The target is a DUF2147 domain-containing protein from the Bacteroidota/Chlorobiota group.

Target sequence: MKRNILFLLFAVAFSMMAHSQVDQILGRWKTIDDEDGSTKSIVYIFKATNGKYYGKIEHLFKNPDKKCTACTGANKDKPVSGMLILNEMTEKNGTLTGGTILDPNNGKIYKCNISYDAKTGNLSVRGSLDRGGIIGRTQTWVKNK

Starting minibinder: MKVVSVKELKKLLKELLKDNDDDYIDVDRYYKDGNLVYWFYVGDFIIVVIQDKNDNLTAFVYRDLEELDEFKDKDWKEILEKALEAIKEYLKKQ

Predicted complex (target, then binder):
């Protein structure tokens, strides 16, 4: 579909499709232990009233009383359960970008990009260090119901 | 391509840090686009080393999404020593 002339006639449909795709990112997601395939946590991804998207660890399975001893600043030694790990994300073309992800295991903050894979129903969650996103790691998060 | 185990590299990193037990230390590895990519976690810092198919190592040193320095070498001990020296110099400026 060409964006130029048809954009005005299909702007509502395109906007609705893009919002529908980002809506598939919202909700509850299982994070998976790469070594044994077990569920590590439930992350709740939501849109805040400021129009940005956030994610918090809603439940932590293996060590529910774990604290973030490796964190710095306000998160130092705070419970990992309930911790905000996705911060200041914005929507772009049906994905979440422009924000950060915190790894509570090592206390490190990464630039974050999240997309929904319609073929699997899973999220692709990429944390990166560099501007171009080349130096980074990708996790797969699985829908919780 | 010469593959050095994550366990051996973690041991080397700890030896180069001279028993600094207060720091968080970990090493991860994955394969991407014909390269092995190693992530060394050292306290507040991350050292990322990309090993190409010819065993050329390129290291990037990060703190809080800021790249502090970049080095090239073929030797693991040398590139980790350079990265740790960059961390030491950063800490002196604080």
């Amino acid at each position: 579909m060409k964006r130029n002339i048809l954009f005005l006639l299909f702007a509502v449909a395109f906007s609705m499709m893009a919002h529908s795709q980002v809506d598939q990112i919202l909700g509850r997601w299982k994070t998976i232990d790469d070594e044994d395939g077990s569920t590590k946590s439930i992350v709740y991804i939501f849109k805040a009233t400021n129009g940005k998207y956030y994610g918090k660890i809603e439940h932590l399975f293996k060590n529910p009383d774990k604290k973030c001893t490796a964190c710095t600043g306000a998160n130092k030694d705070k419970p990992v359960s309930g911790m905000l790990i996705l911060n200041e994300m914005t929507e772009k073309n049906g994905t979440l970008t422009g924000g950060t992800i915190l790894d509570p295991n090592n206390g490190k903050i990464y630039k974050c990009n999240i997309s929904y894979d319609a073929k699997t129903g899973n999220l692709s969650v990429r944390g990166s260090l560099d501007r171009g996103g080349i130096i980074g790691r990708t996790q797969t998060w699985v829908k919780n119901k | 391509m010469k593959v050095v185990s994550v366990k051996e590299l973690k041991k080397l990193l700890k030896e180069l840090l001279k028993d600094n037990d207060d720091d968080y230390i970990d090493v991860d590895r994955y394969y991407k686009d014909g390269n092995l990519v190693y992530w060394f976690y050292v306290g507040d810092f991350i050292i990322v080393v990309i090993q190409d198919k010819n065993d050329n190592l390129t290291a990037f040193v990060y703190r809080d999404l800021e790249e502090l320095d970049e080095f090239k070498d073929k030797d693991w001990k040398e590139i980790l020593e350079k990265a740790l020296e960059a961390i030491k110099e950063y800490l002196k400026k604080q």

All structures and binding outcomes here come from computational prediction, and none has been measured in an experiment.

## Candidate 1: positions 24, 46 and 65

If Y24->F, I46->M and L65->F go into the starting design, our first baseline, that baseline is predicted to remain the better binder. In it, binder Y24 rests against target N106, I46 against target K108, Y110 and L129, and L65 against target Y110, K111 and L129. The mutations remove a hydroxyl and reshape two aliphatic side chains that share a patch of the target. The candidate has no reliable modelled pose, so we cannot tell which change does the damage.

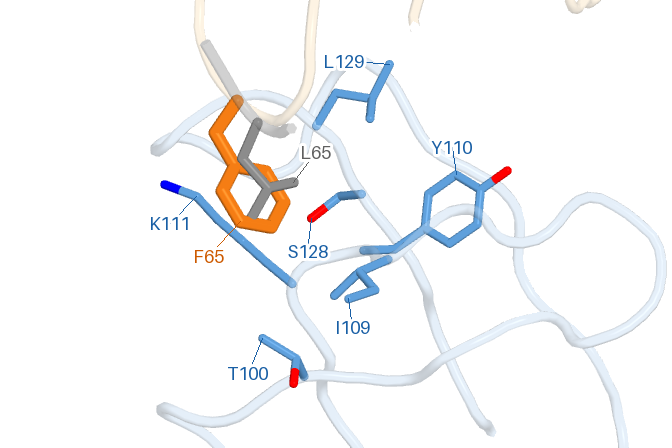
L65->F near target Y110, K111 and L129, with the old side chain in gray, the new one in orange and target residues in blue. These views use one predicted model apiece and draw its polar contacts as dashes; the discussion ignores those that don't recur across predictions.

## Candidate 2: positions 45 and 65

When F45->H and L65->R are introduced, predicted binding weakens. Binder F45, on strand 3, only grazes target K108, while the loop residue L65 lies on a largely hydrophobic patch. Arginine there would bring a positive charge close to target K111, a plausible penalty. The complex is too uncertain to check this, and both mutations are dropped.

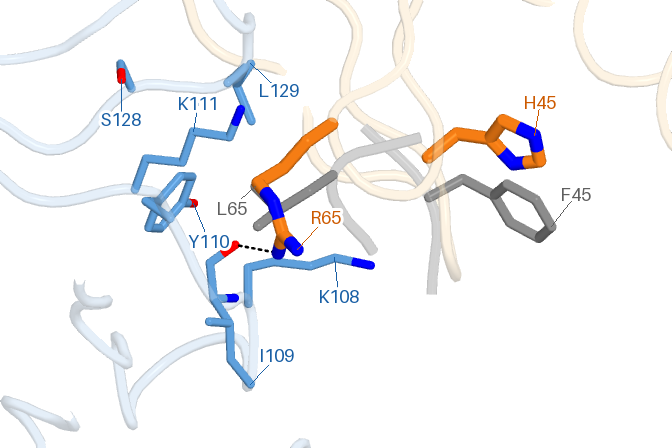
L65->R and F45->H, shown with target K108, Y110, K111 and L129.

## Candidate 3: positions 28 and 45

For the variant with D28->E and F45->N, predicted binding deteriorates sharply. Binder D28, on strand 1, forms a salt bridge with target R137. Glutamate keeps the charge but reaches farther, while asparagine at 45 replaces an aromatic ring with a small polar group that is less suited to a strand. Either could matter, and no dependable pose emerges to tell them apart.

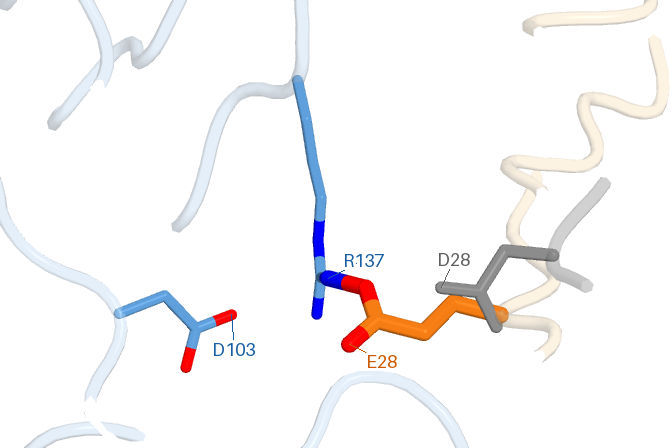
D28->E beside target R137 and D103.

## Candidate 4: positions 46 and 62

I46->A with Y62->F registers as a drop in predicted affinity. Binder I46 and Y62, on strands 3 and 4, both touch target L129, and Y62 also reaches target I135. Alanine removes most of one side chain and phenylalanine removes the other's hydroxyl. Lost packing is a reasonable guess, although the candidate cannot be placed on the target with confidence.

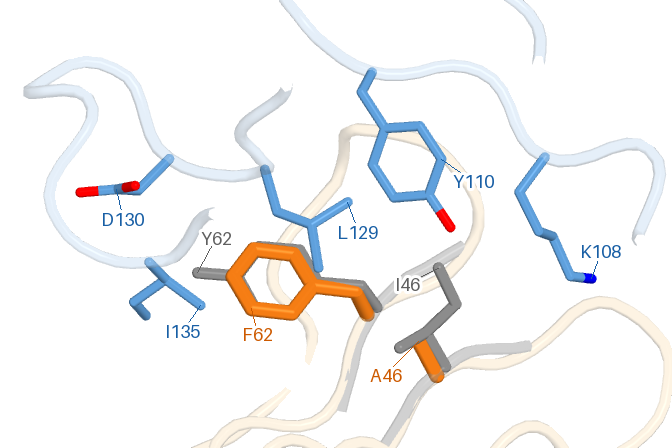
Y62->F and I46->A, shown with target K108, Y110, L129 and I135.

## Candidate 5: positions 44, 60 and 62

Together, D44->I, F60->I and Y62->I make the binder less sticky toward the target in the prediction. Binder D44 sits in a loop, just brushing target T72 and K108, while F60 and Y62 both lay their rings against target I135. Isoleucine is hydrophobic too, but may lack the reach of those rings. The binding geometry is again unresolved, and the starting design stays the baseline.

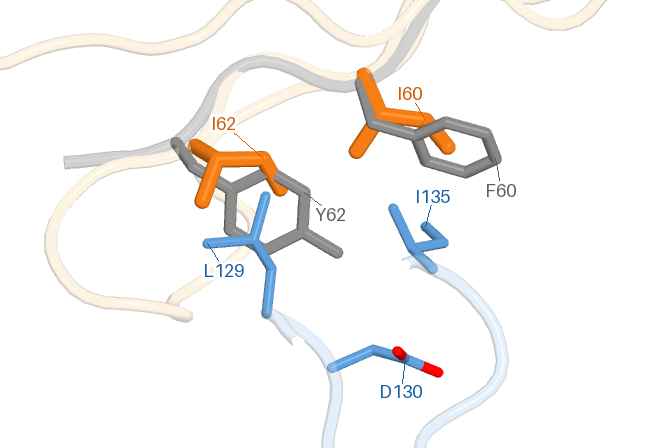
Y62->I and F60->I laid onto the earlier design's pose, near target L129, D130 and I135.

## Candidate 6: positions 24 and 50

If Y24->E and I50->F go ahead, the baseline is predicted to be outperformed. Binder position 24, in a loop, gives up its contact with target N106, and the glutamate finds no lasting partner. On strand 3, I50 makes no consistent contact, but F50 reaches target I135, joining binder W39, V48, F60 and Y62 around it. Extra hydrophobic burial is the likely benefit, though neither mutation is tested alone. Both enter the new baseline.

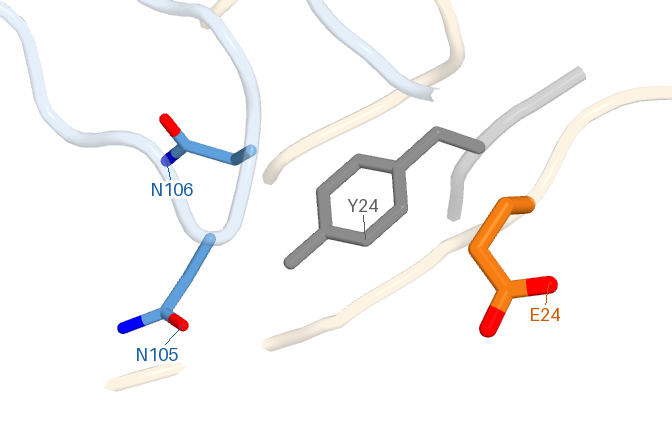
Y24->E next to target N105 and N106.

## Candidate 7: position 28

When D28->A is introduced into this baseline, modelled binding weakens. The binder's salt bridge to target R137 disappears, leaving an alanine that hardly reaches the arginine. Since this is a single mutation, it is good evidence that the aspartate contributes here, probably through charge pairing. D28 stays.

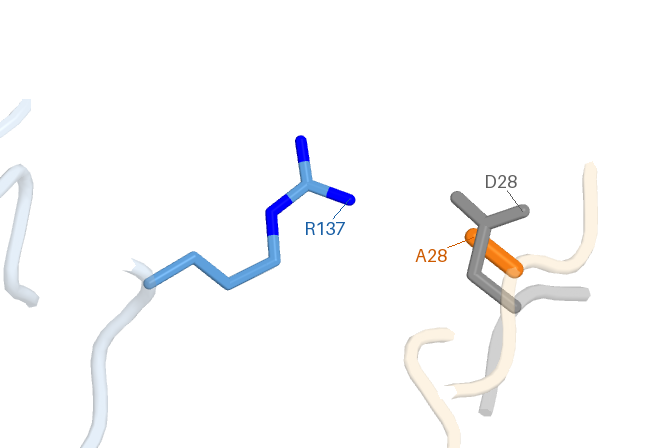
D28->A facing target R137.

## Candidate 8: positions 32, 45 and 50

For the K32->L, F45->N and F50->N variant, computed binding falls by a large margin, and no trustworthy pose remains. Leucine removes a positive charge from binder strand 1 near target R126, which should be harmless or helpful. The asparagines, however, replace the ring that covers target I135 and the ring that skims target K108. F45->N also appears in the heavy loss of candidate 3, which makes it a suspect without isolating it.

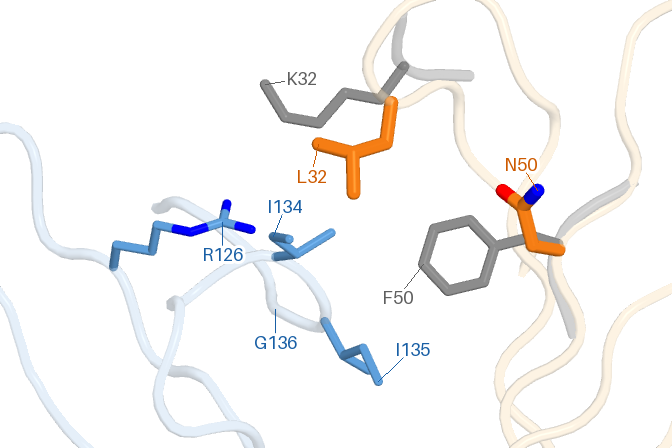
K32->L and F50->N laid onto the earlier design's pose, near target R126, I134, I135 and G136.

## Candidate 9: positions 30, 44 and 60

The combination of Y30->N, D44->E and F60->L comes back with lower predicted affinity. Binder Y30, on strand 1, hydrogen-bonds to the backbone of target G136 and leans on target R137, whereas the shorter N30 scarcely meets either. E44 stays marginal to target K108, and L60 still contacts target I135. Binder W39 also loses its contact with target Y110. The clearest local loss is at position 30, but the others may contribute.

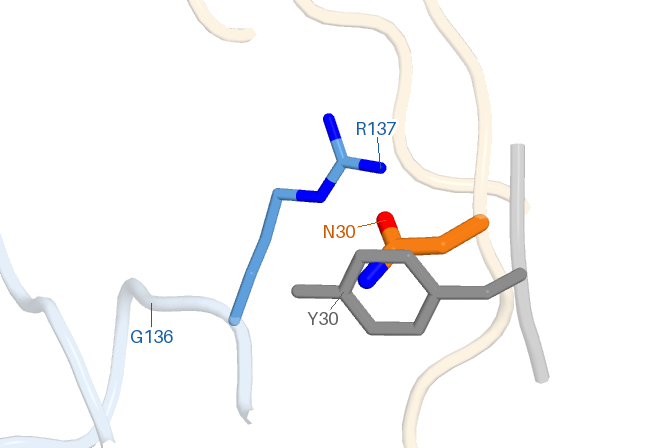
Y30->N beside target G136 and R137.

## Candidate 10: positions 44, 60 and 65

D44->E, F60->Y and L65->F leave the binder less sticky in the model. Binder E44 stays at the fringe of target K108, and Y60 keeps the contact with target I135. F65 retains leucine's partners, target Y110, K111 and L129, and adds target I109. Nothing obvious is lost, so the contacts do not explain the decline.

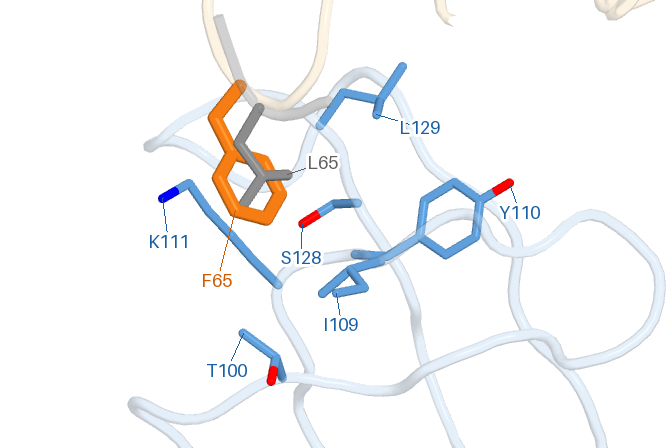
L65->F, shown with target I109, Y110, K111 and L129.

## Candidate 11: position 60

If F60->W is made alone, the baseline is expected to stay the better binder. Both rings sit against target I135, so the larger indole gains no new partner. It may fit less comfortably among the binder side chains already gathered there, but that is an inference the contacts cannot confirm. F60 is kept.

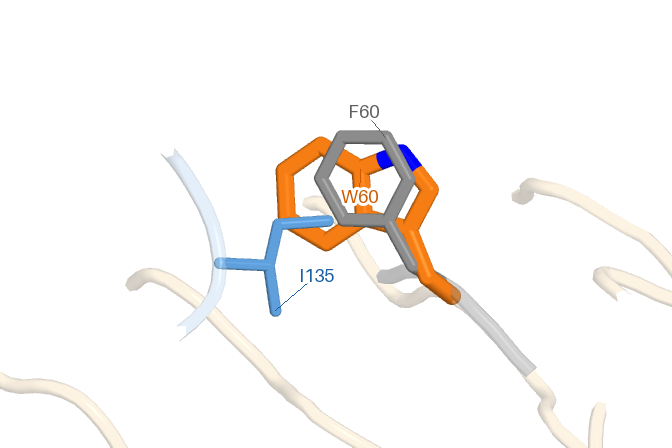
F60->W against target I135.

## Candidate 12: position 65

When L65->F is introduced by itself, predicted binding is greatly weakened. Once more, binder F65 adds target I109 to Y110, K111 and L129, so touching more of the target is no guarantee of a better fit. A rigid ring may sit awkwardly where leucine fits well. This mutation could account for the losses in candidates 1 and 10, although the contacts do not show why the penalty is larger on its own.

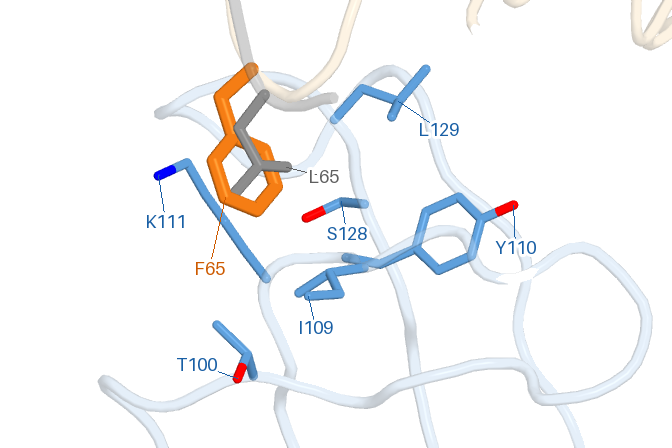
L65->F on its own, near target I109, Y110, K111 and L129.

## Candidate 13: positions 11, 13 and 64

For the variant carrying K11->D, L13->V and D64->G, predicted binding improves. Binder positions 11 and 13 lie in helix 1 and have no persistent target contact before or after, and loop position 64 only brushes target L129 either way. The contacts offer no explanation. Glycine might relax the loop next to L65, or the helix changes might act indirectly. All three are carried into the baseline.

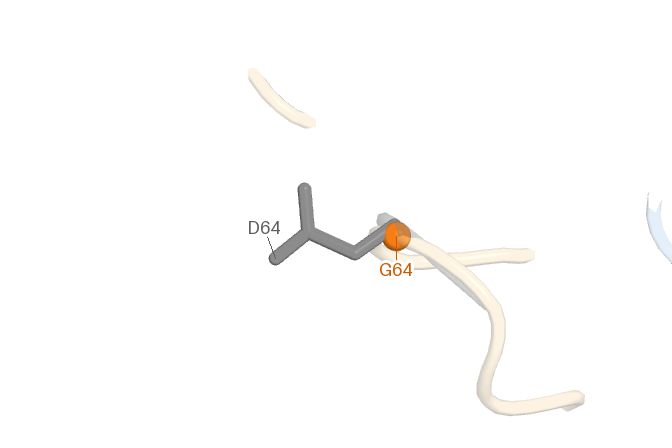
D64->G, with no target residue close enough to be drawn.

## Candidate 14: position 32

K32->E brings a large rise in predicted affinity. Binder K32 has no stable contact in the current baseline, though it sits near the like-charged target R126 in the previous one. Glutamate reverses the charge and forms a salt bridge with that arginine, the most likely source of the gain. Binder I46 loses its contact with target Y110, but the trade is favorable, and this becomes the baseline.

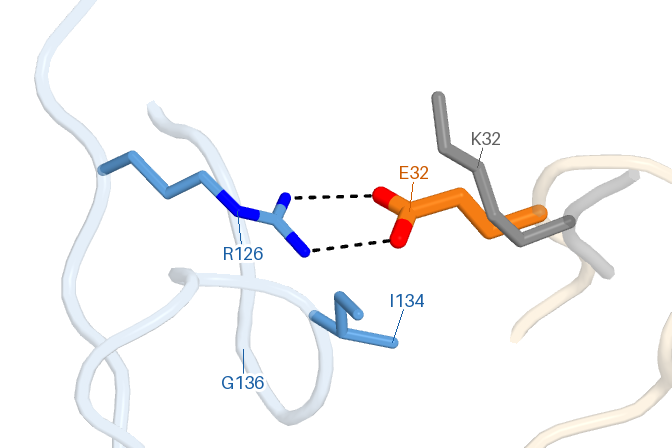
K32->E, shown with target R126, I134 and G136.

## Candidate 15: positions 30, 45 and 62

With Y30->F, F45->A and Y62->M, the binder is modelled as far less sticky. Binder F30 stays on target R137 but cannot hydrogen-bond to G136, and A45 loses the faint contact with target K108. M62 keeps target L129 but exchanges I135 for D130.

The effects spread. Binder G43 loses its backbone hydrogen bond to target K108, F50 leaves target I135, and L65 leaves target Y110. Meanwhile, binder E32 hydrogen-bonds to the backbone of target T138, E66 pairs with target R131, and L68 meets target D130. This suggests a shifted interface whose new contacts do not make up for the old ones.

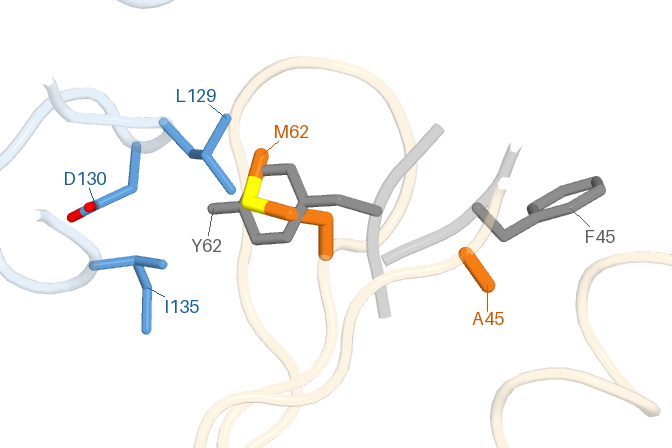
Y62->M and F45->A, shown with target L129, D130 and I135.

## Candidate 16: position 30

If Y30->W goes ahead, the baseline is roughly matched in predicted binding. Binder W30 still lies against target R137 but loses the hydrogen bond to target G136. Either that bond contributes little or the larger ring compensates, so its loss alone is unlikely to explain candidates 9 and 15. With no clear gain, Y30 stays.

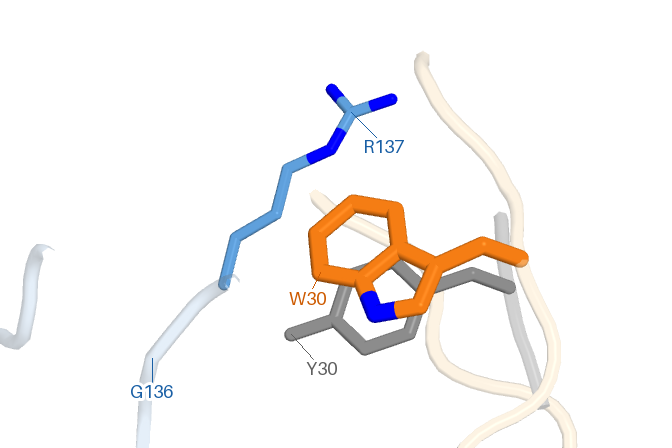
Y30->W beside target G136 and R137.

## What the predictions favor

The best design is candidate 14, which carries K11->D, L13->V, Y24->E, K32->E, I50->F and D64->G. It has a confidently modelled interface and is predicted to bind far better than the start.

Final sequence: MKVVSVKELKDLVKELLKDNDDDEIDVDRYYEDGNLVYWFYVGDFIIVVFQDKNDNLTAFVYRGLEELDEFKDKDWKEILEKALEAIKEYLKKQ

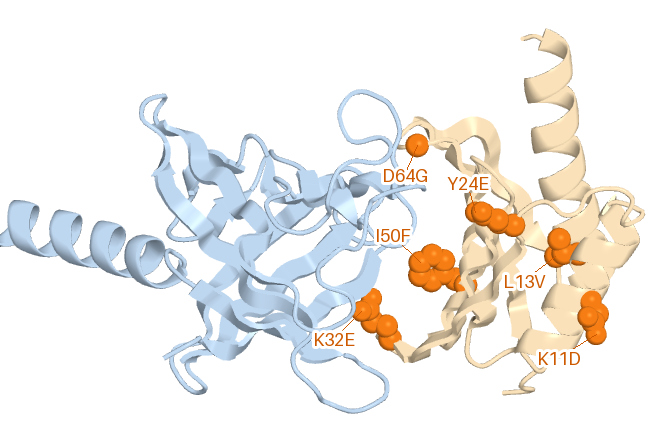
The final complex, with the target in pale blue, the binder in pale orange and side chains that differ from the start as orange spheres.

The predictions favor hydrophobic cover over target I135, L129 and Y110. Binder W39 spans that patch, V48, F50, F60 and Y62 surround I135, and I46, Y62 and L65 meet L129. Shape matters as well as size: leucine is preferred to phenylalanine at 65, and phenylalanine to tryptophan at 60.

Around that patch, the predictions favor acidic side chains facing the target's arginines, above all binder E32 opposite R126. D28 is also worth keeping, although its salt bridge to target R137 is not among the final design's main contacts. Binder position 30 suits a large aromatic against R137, either tyrosine or tryptophan, and the backbone of binder G43 hydrogen-bonds to target K108.

The changes to avoid are a positive charge at binder position 32, alanine at 28 and bulkier rings at 60 or 65. Be cautious with binder F45 and Y62 too, since every candidate that replaces either is predicted to bind less well, though always with other mutations present.